A surface crowded with carboxylates is hard to cover, because each charge that loses its water needs a partner in return. The site considered here, on a Knr4/Smi1-like domain-containing protein from Pseudomonadota, posed this problem with acidic helices set beside glycine-rich loops and a few aromatic side chains.

Target sequence: MTLDDIELIQKRTNIQLPPCYVDIVTNYPVELLETDAQDFGLLDDADEIIEENNTVRKEGYFGEKWPEHYFIIGQNGCGDYYVTNLNSTEFSVGFADHESMSCNLYAEGLSEFIEKYTSEQE

The starting design was a 64-residue minibinder with two helices: HRSPGQRRRRARRVRVEIAWTERLIAELIALLAATAGEPDAPASQKRQRQLPWSQRRLARLRAQ

A model of the two together, with the target as the first chain:
């Protein structure tokens, strides 16, 4: 993903993206390239990132309001999302689960998220 | 902006999401039918809100 893509995401979502997230997706982790992660755990398509975030922010999430400080960075294809907390100083990653309608801590930061998600891919 | 490889991966992902969304909708319909006698129960209210959102999501996916 390019810096032009980042500017497009920020313009279309009206969200200022964390520098650490920008660094990760513009230098996409080599271990995740050409894997399903690009379509699931760590999205790298600007149009998809915009669409997923704007949909839940505009229409809600499974009938509930979506918290404004959650930014979708990934998904599982079944209505669950990996989100970073924009109000967190570490930009922790939660997993928003549509069955429980809860968001549970998955990783304490984006670097830990990459390590944990990568290790869980088999 | 998308390369041919990115378009192919996106198309495959959308098919997976359609299948999962269809299964979820079928499950929600079955659960709502099973609890039709208790429409005010919290679980039933939650599923009543989830179904139309899921149906709209399926429509968006199919339109891609």
């Amino acid at each position: 993903m390019t810096l032009d893509d980042i500017e497009l995401i920020q313009k279309r979502t009206n969200i200022q993206l964390p520098p650490c997230y920008v660094d990760i997706v513009t230098n996409y982790p080599v271990e995740l390239l050409e894997t399903d992660a690009q379509d699931f755990g760590l999205l790298d398509d600007a149009d998809e990132i915009i669409e997923e975030n704007n949909t839940v922010r505009k229409e809600g999430y499974f009938g509930e309001k979506w918290p404004e400080h959650y930014f979708i960075i990934g998904q599982n294809g079944c209505g669950d999302y990996y989100v970073t907390n924009l109000n967190s100083t570490e930009f922790s990653v939660g997993f928003a689960d549509h069955e429980s309608m809860s968001c549970n801590l998955y990783a304490e930061g984006l670097s830990e998220f990459i390590e944990k998600y990568t290790s869980e891919q088999e | 902006h998308r390369s041919p490889g990115q378009r192919r991966r996106r198309a495959r992902r959308v098919r997976v999401e359609i299948a999962w969304t269809e299964r979820l909708i079928a499950e929600l319909i079955a659960l709502l039918a099973a609890t039709a006698g208790e429409p005010d129960a919290p679980a039933s209210q939650k599923r009543q809100r989830q179904l139309p959102w899921s149906q709209r999501r399926l429509a968006r996916l199919r339109a891609q």

All structures and effects on binding came from computation, not experiment, and may be mistaken. Each mutant was made from the running best and compared with it. Initially this was the starting design, which could not be placed reliably on the target.

The first mutant, R2L/R10E, replaced arginines in the binder's N-terminal loop and first helix, neither with assignable contacts. It was disfavored by the calculation. Its placement was also uncertain, although a lower positive charge plausibly suited the acidic site less well.

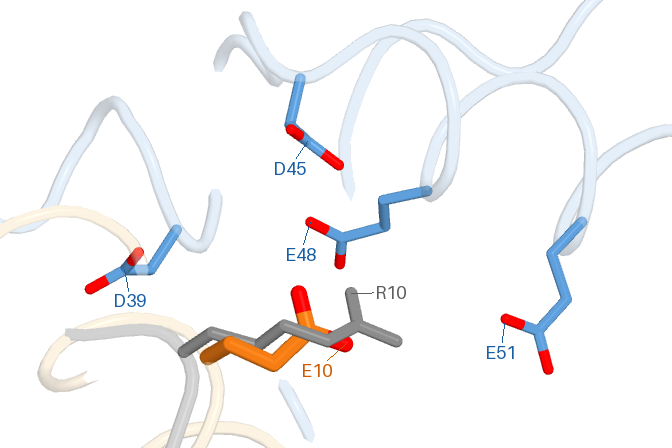
R10E near target Asp39, Asp45, Glu48 and Glu51, with the old side chain in gray, the new one in orange and target residues in blue. Only one of the repeated predictions is pictured each time, with dashes for its possible hydrogen bonds; only those that persist from model to model count as bonds in the text.

R13W/L24A changed two first-helix residues whose partners were likewise unknown. The result was a predicted loss. No dependable binding mode emerged to show whether the missing charge, the added bulk or the shortened hydrophobic side chain mattered.

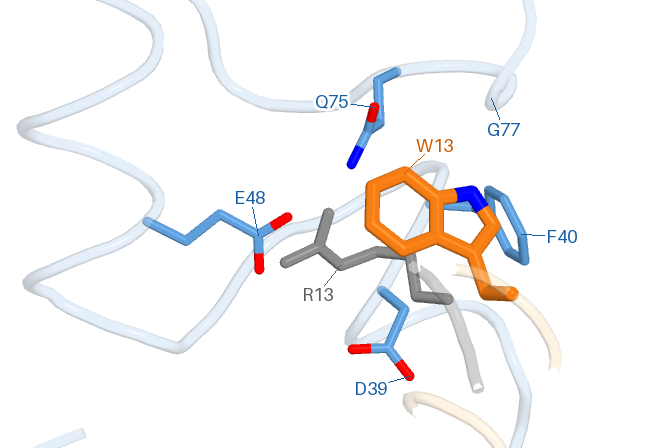
R13W with target Asp39, Phe40, Glu48, Gln75 and Gly77.

In W20Y/R49L, one residue changed on each helix, again without known contacts. Predicted affinity was about the same. The complex remained ill defined, and the starting design was retained.

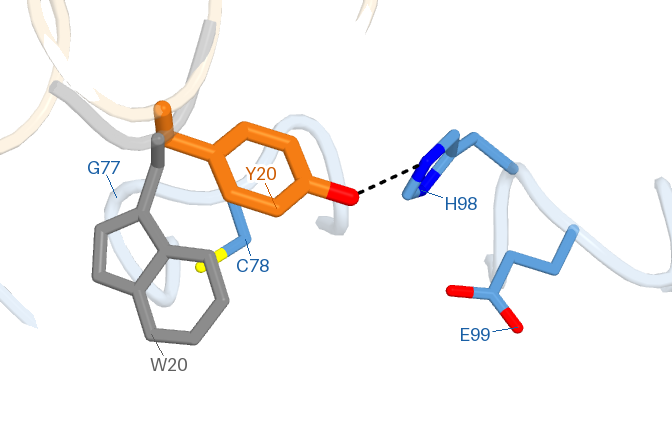
W20Y with target Gly77, Cys78, His98 and Glu99.

R9K/R13K exchanged two first-helix arginines, still without defined partners, for lysines. The calculation showed no clear preference. This was consistent with the conserved charge, but the pose was too uncertain to interpret.

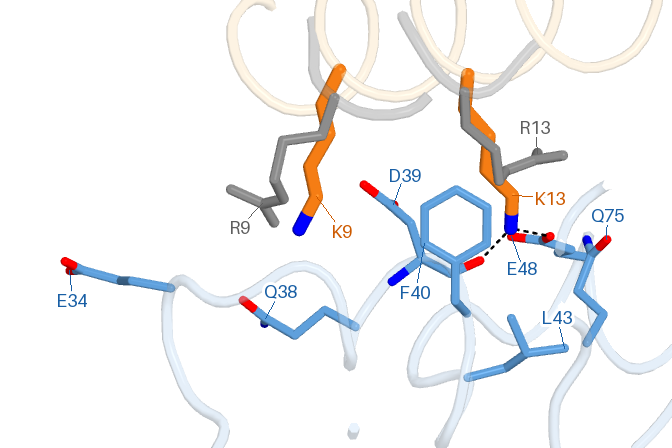
R9K and R13K with target residues including Glu34, Gln38, Asp39 and Glu48.

H1Q/E17Q placed glutamines at the N terminus and in the first helix, where the original contacts were undetermined. The pair was expected to enhance affinity and became the running best. The binder now adopted a defined pose, in which its Gln17 hydrogen-bonded to target Gln75 and its Gln1 made no lasting contact. Removing a carboxylate near an acidic surface may have relieved repulsion, although neither mutation was tested alone.

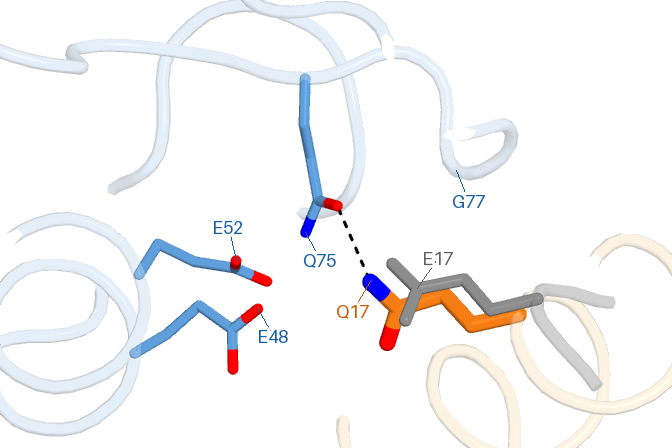
E17Q with target Glu48, Glu52, Gln75 and Gly77.

R13P/R57G altered both helices. Binder Arg13 had lain against target Asp39 and Glu48 and formed salt bridges with them, while Arg57 had paired with target Glu52 and hydrogen-bonded to Tyr81. A large predicted loss followed. The defined pose disappeared, probably because charged contacts were removed and because proline and glycine both tend to destabilize helices.

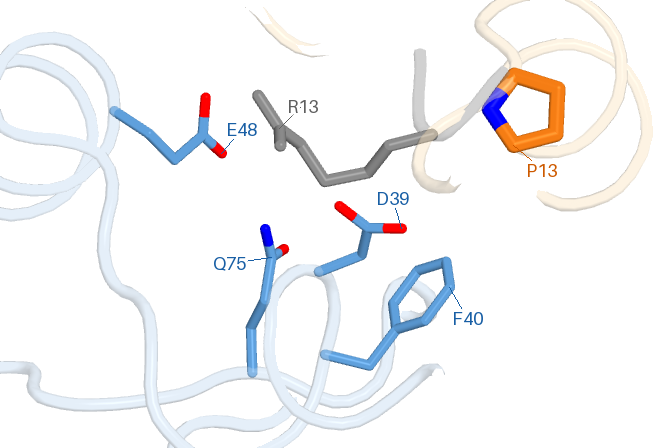
R13P, laid onto the earlier design's pose, with target Asp39, Phe40, Glu48 and Gln75.

W20F/R57K changed the same Arg57 along with binder Trp20, which had rested on target Gly77 and Cys78. The calculation strongly favored this mutant, and both mutations were carried forward. Phe20 lay against target Cys78 and His98, and Lys57 kept the salt bridge to target Glu52 without the bond to Tyr81. Hydrogen bonds from binder Gln50 to the target His98 backbone and from binder Gln64 to target Glu51 were also lost. The smaller ring may have fitted the loops better, but the contacts did not readily explain so large a gain or assign it to either mutation.

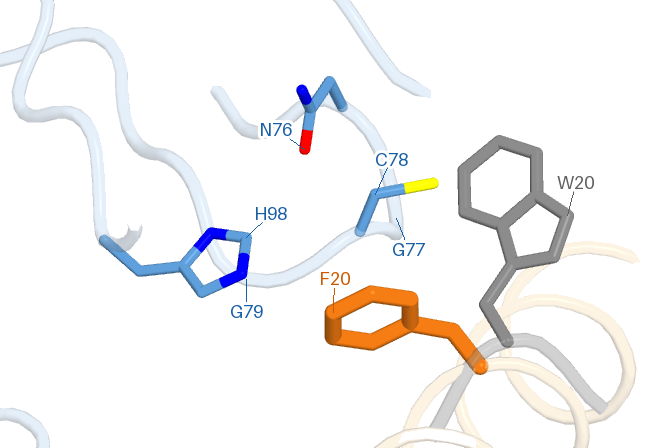
W20F with target Asn76, Gly77, Cys78, Gly79 and His98.

Q50M/S54Y involved second-helix residues next to target Phe62, which Gln50 had packed against and Ser54 had only grazed. It was expected to reduce affinity greatly. The binder could no longer be positioned with confidence. Tyrosine may have been too large for the space, or the glutamine amide may have been needed.

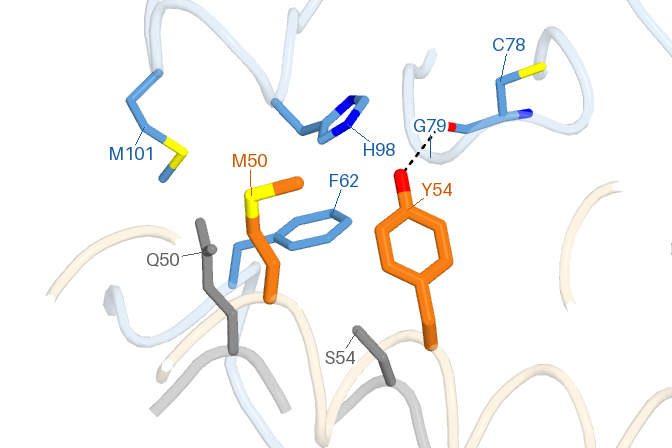
Q50M and S54Y with target Phe62, Cys78, Gly79, His98 and Met101.

R2H/R13N replaced binder Arg2, which had formed salt bridges with target Asp45 and Asp47, and binder Arg13, which had paired with target Glu48 and contacted Asp39 and the Gln38 backbone. This gave a predicted loss. His2 hydrogen-bonded to target Asp45, while Asn13 bonded to the target Asp39 backbone and touched Phe40. Neutral hydrogen bonds were apparently poor substitutes for ion pairs in this acidic patch.

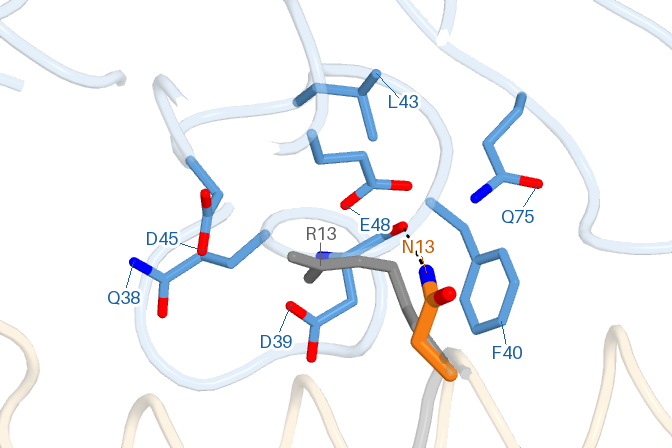
R13N with target residues including Gln38, Asp39, Phe40 and Glu48.

V14A/Q55L changed one residue in each helix, neither in regular contact with the target. The mutant was favored by the calculation and became the running best. The new side chains also stayed off the interface, but binder Arg10 gained salt bridges to target Asp45 and Glu51, and binder Arg13 gained one to Asp45. Binder Arg60 lost its pairing with target Glu51. Alanine and leucine are good helix formers, so an indirect effect on helix stability or positioning was plausible.

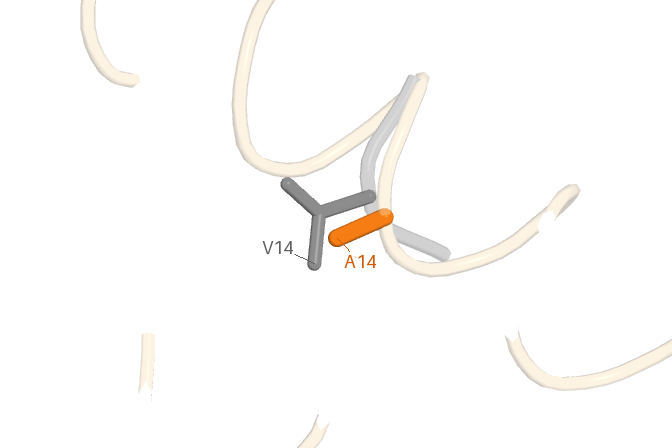
V14A, with no target residue close enough to be drawn.

In S54L/R60H, both on the second helix, the serine had brushed target Phe62 and the arginine had paired with target Glu59. Affinity was expected to be essentially unchanged, and the mutations were not kept. Leu54 packed against target Phe62, His60 hydrogen-bonded to target Glu59, and binder Lys57 gained a hydrogen bond to target Tyr81. The added contacts may have offset the lost salt bridge.

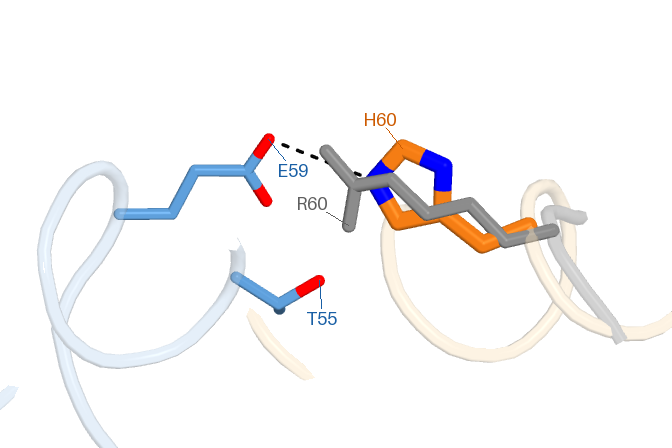
R60H with target Thr55 and Glu59.

T21L/W53H combined a first-helix position that had no persistent contact with second-helix Trp53, which had covered the target from Glu59 to Phe62 and hydrogen-bonded to the Gly60 backbone. The predicted loss was large. Leu21 remained unengaged, and His53 reached only target Phe62, through packing and a backbone hydrogen bond. Salt bridges from the first helix also rearranged. The imidazole was probably too small to span the loop as the indole had.

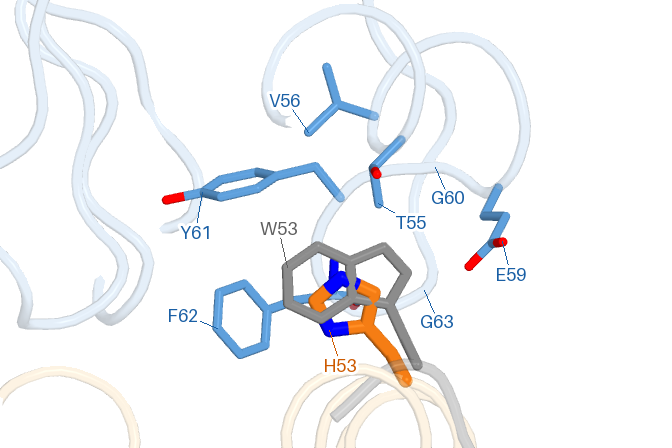
W53H with target residues including Glu59, Gly60, Tyr61 and Phe62.

R13L/V16Y altered adjacent turns of the first helix. Arg13 had formed salt bridges with target Asp39, Asp45 and Glu48 while lying against Phe40 and Leu43, and binder Val16 had touched target Phe40 and Gly77. The mutant was strongly disfavored by the calculation. Leu13 still contacted target Asp39 and Glu48 but could not balance their charge, and Tyr16 retained only target Phe40. Covering carboxylates with hydrocarbon was a likely cost, to which the bulk of tyrosine may have added.

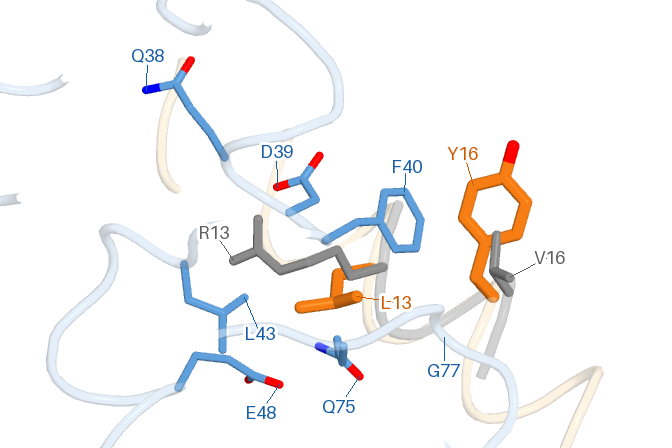
R13L and V16Y with target residues including Asp39, Phe40, Glu48 and Gly77.

T21L/K46R revisited the noncontacting Thr21 together with second-helix Lys46, which had only skimmed target Glu99 and Met101. A predicted gain made this the running best. Leu21 again had no stable partner, Arg46 lightly touched target Glu64, and binder Gln17 lost a hydrogen bond to target Glu52. These contacts did not explain the gain. The tolerance of Leu21 here did suggest that W53H had driven the earlier loss.

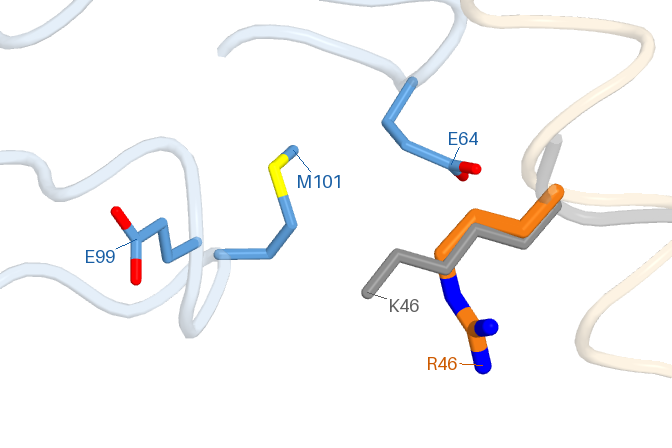
K46R with target Glu64, Glu99 and Met101.

R10N/F20S replaced binder Arg10, the partner of target Asp45 and Glu51, and binder Phe20, which had sat against target Cys78, Gly79 and His98. Together they were expected to reduce affinity sharply. Asn10 offered only a hydrogen bond to target Asp45, Ser20 touched only target Cys78, and binder Arg13 lost its contacts with target Leu43 and Asp45. Reduced charge pairing and reduced nonpolar coverage could each have contributed.

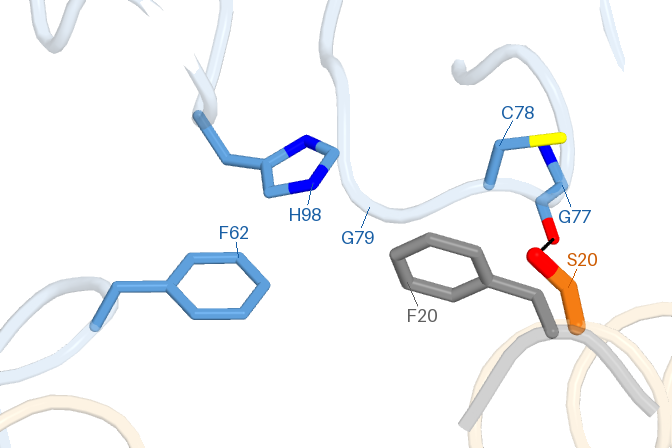
F20S with target Phe62, Gly77, Cys78, Gly79 and His98.

F20N/W53Y changed that same phenylalanine and binder Trp53, which by then lay across target Thr55 and the stretch from Glu59 to Phe62. The outcome was a large predicted loss. Asn20 hydrogen-bonded to the target Gly77 backbone and touched Cys78 but no longer reached Gly79 or His98. Binder Tyr53 kept only target Tyr61 and Phe62, without the bond to Gly60. New hydrogen bonds, including some elsewhere, seemingly did not compensate for the smaller aromatic surface.

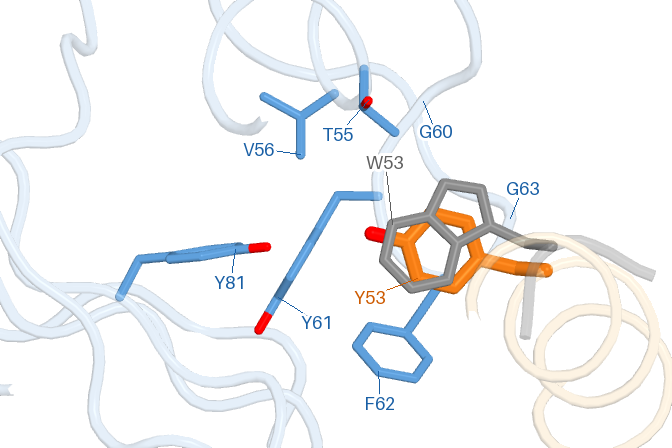
W53Y with target residues including Thr55, Gly60, Tyr61 and Phe62.

The best design overall carried H1Q/V14A/E17Q/W20F/T21L/K46R/Q55L/R57K and showed a large predicted gain over the start, with a confidently modelled interface.

Final sequence: QRSPGQRRRRARRARVQIAFLERLIAELIALLAATAGEPDAPASQRRQRQLPWSLRKLARLRAQ

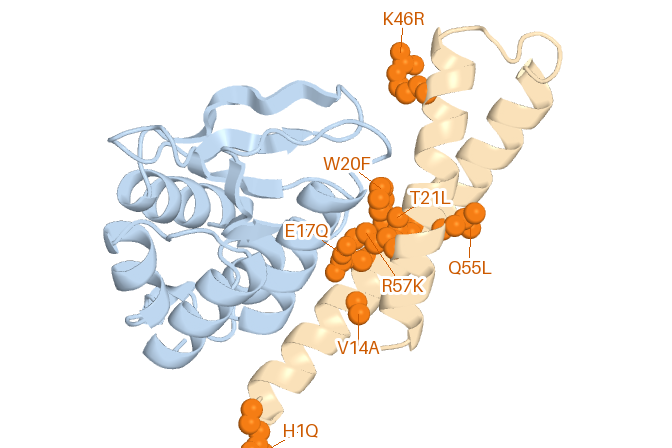
The final complex, with the target in pale blue, the binder in pale orange and side chains that differ from the start as orange spheres.

Taken together, the predictions favored a binder that met the target's carboxylates with long cationic side chains and its loops with aromatic rings. Binder Arg13 was central, pairing with target Asp39, Asp45 and Glu48, and binder Arg2, Arg10 and Arg12 extended this network. On the second helix, Arg49 paired with target Glu64, Lys57 with target Glu52, and Arg56 and Arg60 with target Glu59. The preferred rings were phenylalanine at binder position 20, against target Cys78, Gly79 and His98, and tryptophan at position 53, across target Glu59 to Phe62. Around them, binder Val16 and a neutral Gln17 lay against target Gly77, and binder Leu24 and Gln50 against target Phe62.

Because mutations came in pairs, these individual preferences remained inferences, and some gains involved residues with little or no target contact. The predictions generally disfavored designs with acidic residues at binder positions 10 or 17, uncharged residues at 2, 10 or 13, helix breakers in the interface, Met50 combined with Tyr54, or smaller, more polar replacements for Phe20 and Trp53.